# Shaping a minibinder against an SRPBCC domain protein

Target, an SRPBCC domain-containing protein from Verminephrobacter aporrectodeae: MTKKITTRIQMDAPVNDVWAVLADFANYPSWNPFIVEISGQCTLGASLRIAVILQPPKRQTFEATLLTLVPAQSLAWRGSWKGSTWLFCGLHQFDLRSLPNARTELTHSETFSGLLSAPIFHSIRHDTERGFGAMNAALERHLCASST

Starting minibinder, 73 residues: QPLSLSDPEEFRAAILKFKNDIRNNGSGTFDFGGFRIKYDKDDDDYMEFEFDDDVDEEDREFLELAFRGLVRQ

This is the structural model for those sequences.
């Protein structure tokens, strides 16, 4: 069974504007209710430290590696517990598609793998889906406010 | 000793043994990598976690989440 969460949202913003927000890791604390901090460079292969809130107000941190960086198209990192991808890791992906009338579709997903992925996935699935939804909505609001 | 995550096959074998003991006997113990877990289905799903002193709170929470999920499957 594939352990994957996928959400989608269409936004009234051009793809380059959406990308600029997603790639600006330093500014995540100002808008993102789910991924509240990313420390590290937005460069391919960079080591990142990421903080999330799955169940407010609890903050959890993990290390990740930036694996995909294709401007205005795809951003992905792989997070793991204590660097052990065989034990538990998640591939967190943002995929952008340009739509007519300067709009963008975001597909926001995470694929879980490793020996403990099934039990952890079942424990966090609902909270993760809620977090993705909250982040997607906050991104749209942030882009709307910036355009005024 | 810090958590030992360097031997995937030993960890996998310990997980498999733990699951099989629960399946066959309704109870099991896990002892690997700096922590120990006891589970007993017949004692109202009793579950006990014991961590070495150097296991920080975030790791304890992660492992509790994982192993509580494991025994439910």
């Amino acid at each position: 069974m594939t352990k994957k969460i996928t959400t989608r949202i269409q936004m009234d913003a051009p793809v380059n504007d959406v990308w600029a927000v997603l790639a600006d890791f330093a500014n995540y604390p100002s808008w993102n209710p789910f991924i509240v901090e990313i420390s590290g460079q937005c460069t391919l292969g960079a080591s990142l430290r990421i903080a999330v809130i799955l169940q407010p107000p609890k903050r959890q941190t993990f290390e990740a590696t930036l694996l995909t960086l294709v401007p205005a198209q795809s951003l992905a990192w792989r997070g793991s517990w204590k660097g052990s991808t065989w034990l538990f890791c998640g591939l967190h992906q943002f995929d952008l598609r340009s739509l007519p009338n300067a709009r963008t579709e975001l597909t926001h997903s995470e694929t879980f793998s490793g020996l403990l992925s099934a039990p952890i996935f079942h424990s966090i699935r609902h909270d993760t889906e809620r977090g993705f939804g909250a982040m997607n909505a906050a991104l749209e609001r942030h882009l709307c406010a910036s355009s005024t | 000793q810090p958590l030992s995550l360097s031997d995937p096959e030993e960890f996998r074998a310990a997980i498999l043994k733990f699951k099989n003991d629960i399946r066959n006997n309704g109870s099991g113990t896990f002892d690997f990598g700096g922590f120990r877990i006891k589970y007993d289905k017949d004692d109202d799903d009793y579950m006990e976690f014991e961590f070495d002193d150097d296991v920080d709170e975030e790791d304890r929470e992660f492992l509790e989440l994982a192993f509580r999920g494991l025994v439910r499957q």

The site combines the target's greasy loop residues, including Trp81, Trp86, Leu87 and Leu115, with a helical stretch from Ala118 to Ile124 and polar residues such as Thr61 and Lys82. The binder meets it with two helices and its terminal loops.

All structures and binding effects described here are computed predictions, not measurements. Each variant carries replacements in the binder and is compared with the parent, the best design so far.

## The second helix and the loops

Alanine in place of Leu5, with histidine in place of Glu61, ranks about the same as the parent. Alanine gives up leucine's packing against target Trp81, Lys82 and Leu87, while histidine settles against target Lys58 and Gln60. Binder Leu3 shifts onto target Leu87, so gains may be offsetting losses.

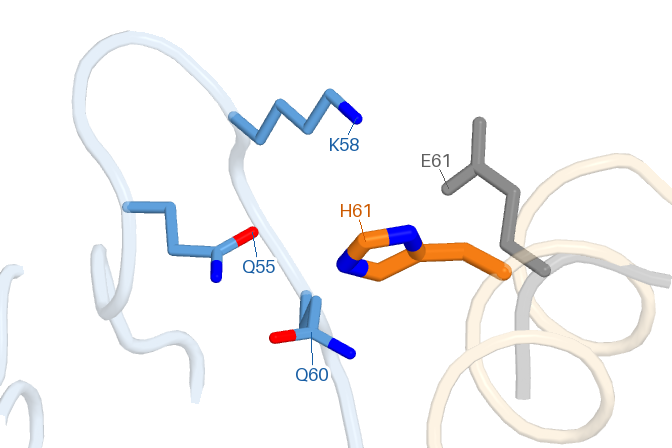
Histidine in place of Glu61 near target Lys58 and Gln60, with the old side chain gray, the new one orange and target residues blue. Only one of the repeated predictions is pictured each time, with dashes for its possible hydrogen bonds; the text goes by what most predictions agree on, which may be fewer bonds.

Aspartate in place of Glu58 leaves predicted binding unchanged. The shorter acid loses a hydrogen bond to the backbone of target Thr61 but keeps another to that residue, suggesting that the backbone bond is dispensable.

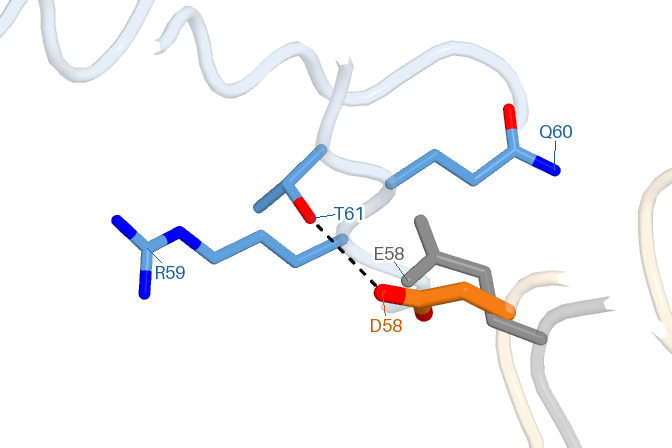
Aspartate in place of Glu58, beside target Arg59, Gln60 and Thr61.

Proline in place of Asp53 also ranks level with the parent. Proline restricts a loop's backbone, but neither residue makes lasting contact with the target here.

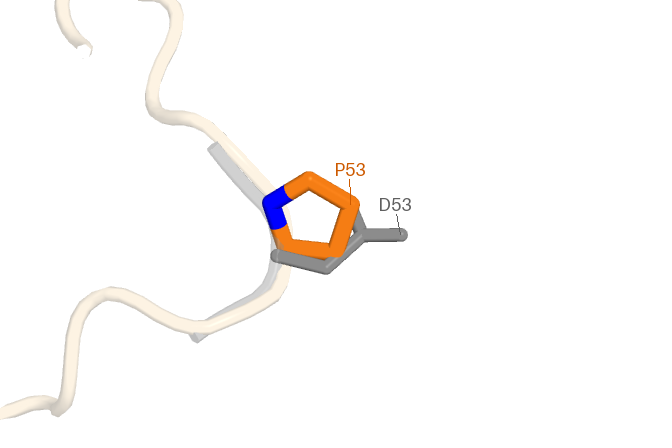
Proline in place of Asp53, with no target residue close enough to draw.

Arginine in place of Glu58, together with glutamate in place of Leu63, is predicted to weaken binding greatly. The parent uses these positions to hydrogen-bond to target Thr61 and cover target Trp81, whereas the variant cannot be placed reliably. Reversing one charge could be responsible, as could putting another against an aromatic ring.

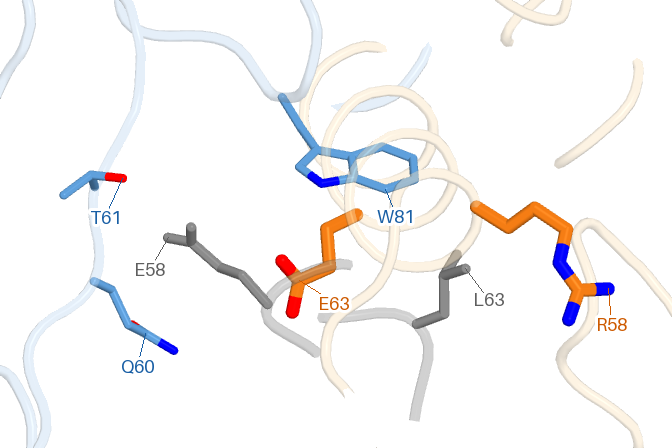
Arginine in place of Glu58 and glutamate in place of Leu63, overlaid on the parent's pose near target Gln60, Thr61 and Trp81.

Lysine in place of Ser27, with aspartate in place of Glu61, is predicted to improve binding, and this variant becomes the parent. Where glutamate only grazes target Lys58, aspartate forms a salt bridge, perhaps because the shorter chain positions its charge better. Binder position 27 has no steady contact either way, so the bridge is the likelier explanation, though the replacements are not tested separately.

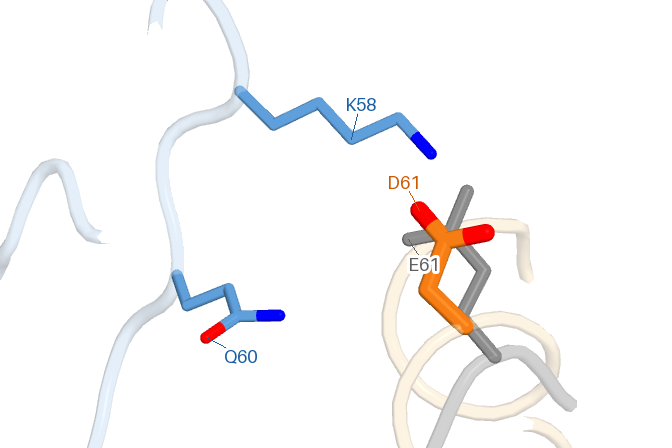
Aspartate in place of Glu61, beside target Lys58 and Gln60.

## The chain ends and the hydrophobic face

Phenylalanine in place of Leu5, with alanine in place of Leu70, ranks worse. The ring leaves target Lys82 for Trp81 and Trp86 while keeping Leu87, and alanine still touches target Pro119. These contacts do not explain the decline, although removing leucine's bulk may loosen packing around the second helix.

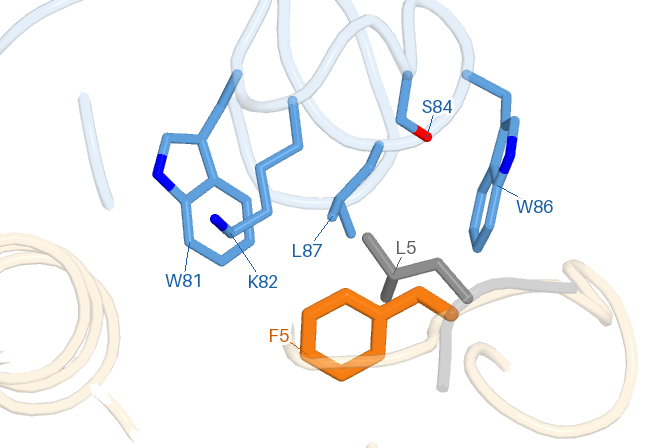
Phenylalanine in place of Leu5, among target Trp81, Lys82, Trp86 and Leu87.

Leucine in place of Gln73 makes no real difference to predicted binding. The binder's last residue extends its reach from target Pro119 to Ala118 and His122 as well. Broader contact alone does not guarantee a better design.

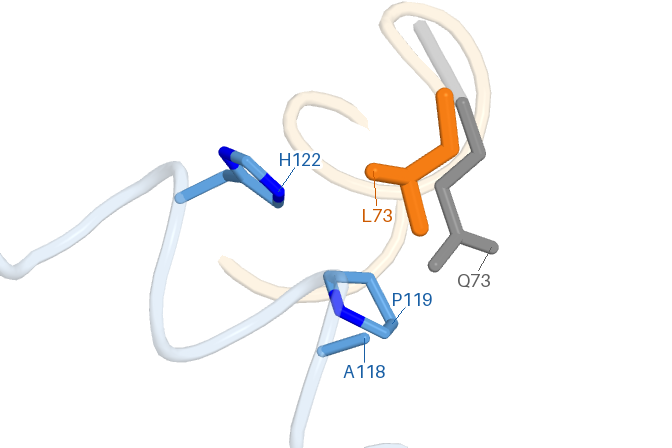
Leucine in place of Gln73, beside target Ala118, Pro119 and His122.

With aspartate in place of Glu58 and alanine in place of Arg72, the ranking again holds steady. This time the hydrogen bond to target Thr61 disappears altogether, further suggesting that it contributes little. Binder position 72 only skims the target's helix in either form.

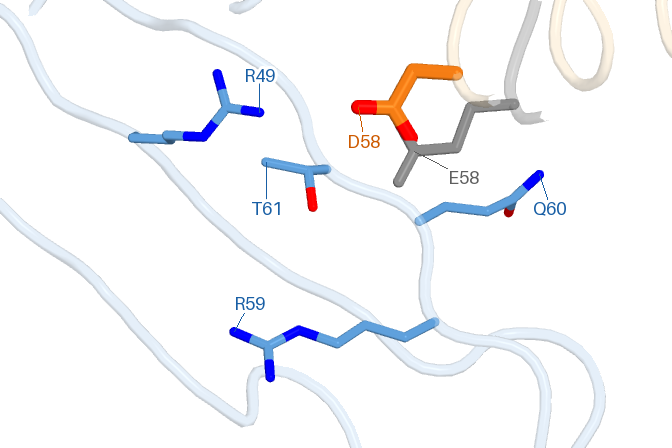
Aspartate in place of Glu58, with target Arg49, Arg59, Gln60 and Thr61.

A variant with glutamate in place of Leu3 and valine in place of Leu5 is far less likely to bind, by the model. The parent's leucines lie against target Lys82 and, for binder Leu5, target Leu87, but no dependable arrangement emerges for the variant. Since alanine is tolerated at position 5 in an earlier pairing, the new charge or the loss of both leucines seems a likelier cause than valine's size.

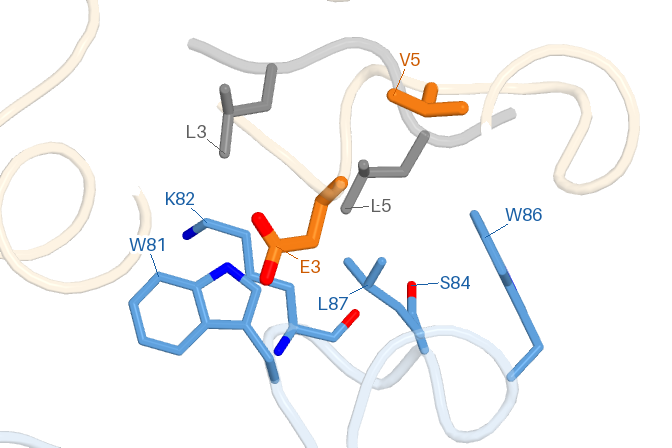
Glutamate in place of Leu3 and valine in place of Leu5, overlaid on the parent's pose near target Trp81, Lys82, Trp86 and Leu87.

Alanine in place of Asp42 ranks alongside the parent. This loop position holds no stable contact with the target, with or without its charge.

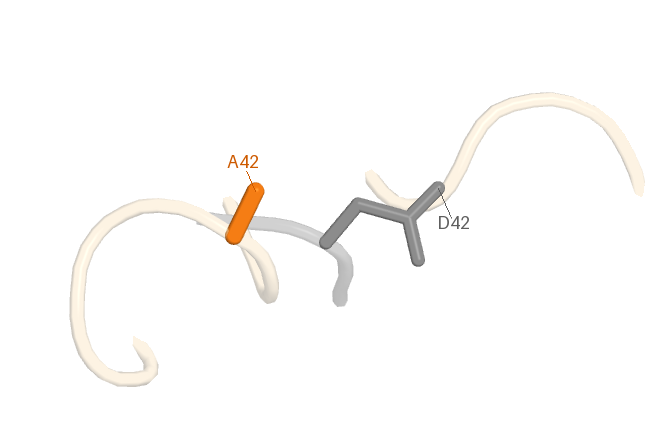
Alanine in place of Asp42, with no target residue within drawing range.

Glycine in place of Glu58, combined with methionine in place of Ala66, is predicted to impair binding severely. In the parent, the glutamate bonds to target Thr61 and the alanine sits against target Ile120. The variant's placement is uncertain. Methionine may overcrowd a tight spot, flexible glycine may destabilize the helix, or both.

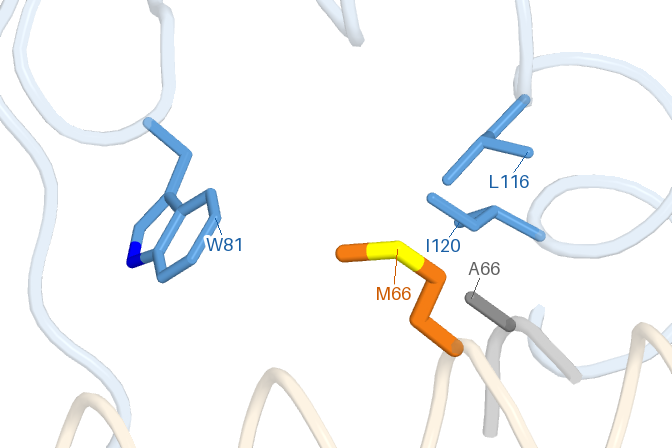
Methionine in place of Ala66, with target Trp81, Leu116 and Ile120.

## Along the two helices

Valine in place of Ile15 and valine in place of Gln73 together rank worse. The shorter side chain at position 15 no longer reaches target Leu115, while the terminal valine keeps target Pro119 and adds His122. The lost hydrophobic contact on the first helix is the more plausible cause.

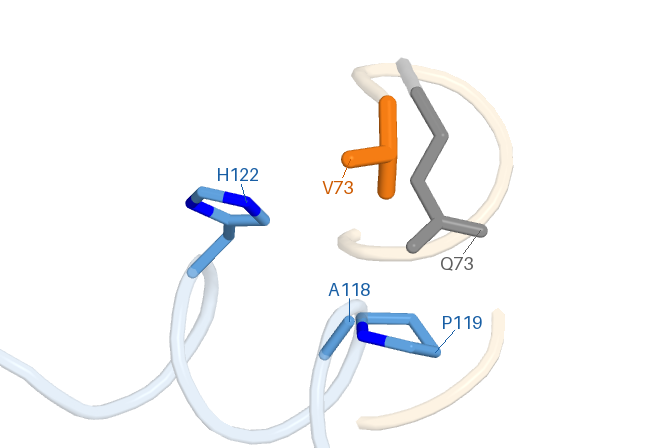
Valine in place of Gln73, beside target Ala118, Pro119 and His122.

Asparagine in place of Asp59 is predicted to weaken binding. Aspartate rests against target Trp81 and forms a salt bridge with target Lys82, whereas asparagine merely brushes both. Because the two side chains are so similar in size, this single replacement points to the value of the negative charge.

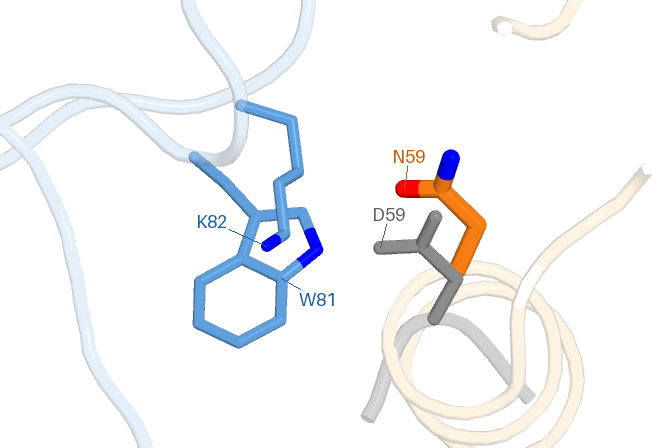
Asparagine in place of Asp59, beside target Trp81 and Lys82.

Lysine in place of Arg23, with aspartate in place of Glu50, leaves the ranking essentially where it is. Both replacements preserve charge, and neither position engages the target before or after.

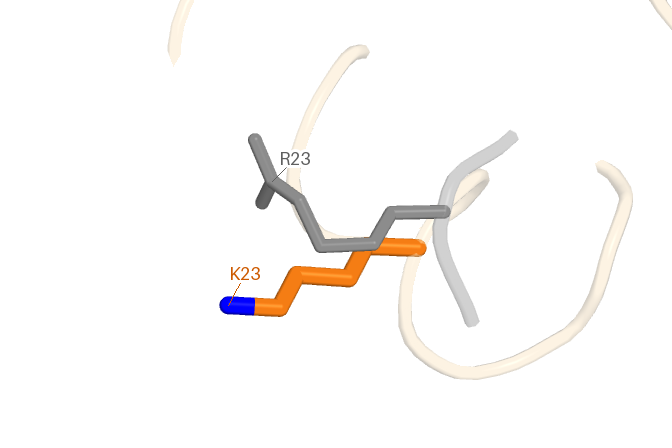
Lysine in place of Arg23, with no target residue near enough to show.

Tyrosine in place of Ile15 is predicted to strengthen binding and is carried forward. Isoleucine reaches only target Leu115, while the larger ring spans Leu115 and Leu116, probably covering this greasy patch more fully. Elsewhere, binder Asp56 gains a salt bridge to target Lys82, and the backbone of binder Gly69 hydrogen-bonds to target Ser123. Some packing fades, including that of binder Leu70 against target Pro119.

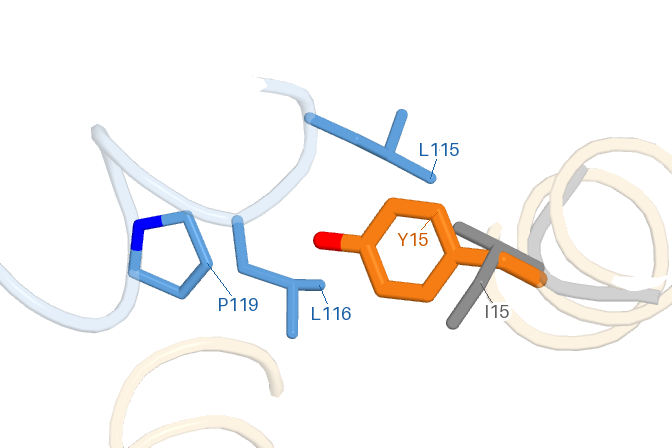
Tyrosine in place of Ile15, with target Leu115, Leu116 and Pro119.

## Around the target's Trp86 and Pro119

Phenylalanine in place of Leu5, now paired with methionine in place of Gln73, ranks better and becomes the parent. Leucine hardly reaches target Trp86, but phenylalanine lies against both Trp86 and Leu87. Methionine covers target Ala118, Pro119 and His122, where glutamine by now has no steady contact. Both ends gain hydrophobic packing, so neither replacement can take sole credit.

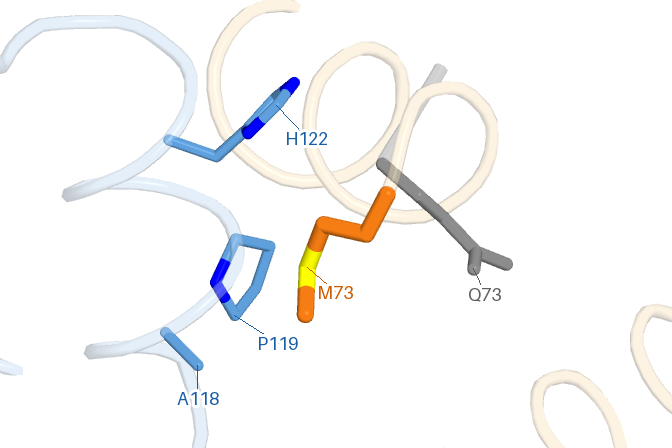
Methionine in place of Gln73, beside target Ala118, Pro119 and His122.

Alanine in place of Leu70, with leucine in place of Met73, makes the design less likely to bind, by the model. The contacts offer no clear reason: the terminal leucine meets the same target residues as methionine, and alanine rests on target Pro119, which binder Leu70 only grazes. Both variants with alanine at position 70 rank worse, hinting that leucine there supports the binder's own structure.

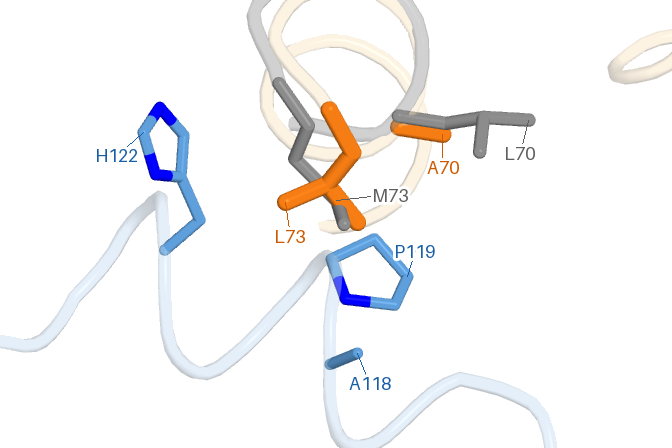
Alanine in place of Leu70 and leucine in place of Met73, near target Ala118, Pro119 and His122.

## The whole interface

The best design ranks far better than the start and has a confidently predicted interface. It carries phenylalanine in place of Leu5, tyrosine in place of Ile15, lysine in place of Ser27, aspartate in place of Glu61 and methionine in place of Gln73.

Final sequence: QPLSFSDPEEFRAAYLKFKNDIRNNGKGTFDFGGFRIKYDKDDDDYMEFEFDDDVDEEDRDFLELAFRGLVRM

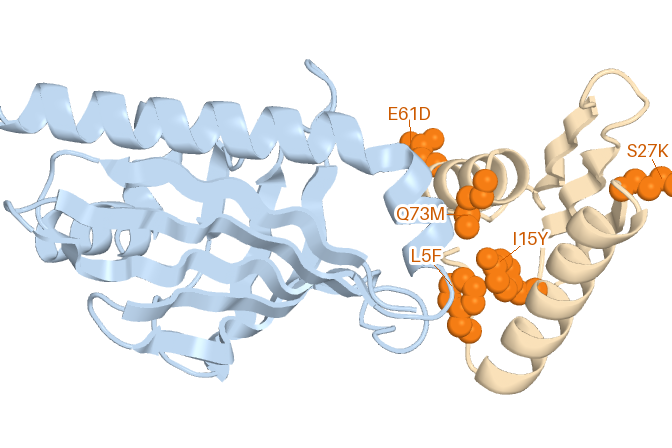
The final complex, with the target pale blue, the binder pale orange and side chains that differ from the start as orange spheres.

The predictions favor broad hydrophobic coverage, much of it aromatic. Binder Phe5 and Phe11 cover target Trp86 and Leu87, while binder Tyr15, the only improvement shown by a single replacement, spans target Leu115 and Leu116. Binder Phe62, never varied, sits centrally among target Trp81, Leu87, Phe88, Leu116 and Ile120. Along the target's helix, the favored design uses Leu65, the small Ala66 and Gly69, and a flexible, nonpolar Met73.

The predictions also favor acids facing the target's lysines: binder Asp56 and Asp59 at target Lys82, and binder Asp61 at target Lys58. They argue most directly against neutralizing Asp59. With less certainty, because these replacements come in pairs, they discourage shrinking binder positions 15 and 70, adding charge at 3 or 63, enlarging 66, and putting arginine or glycine at 58.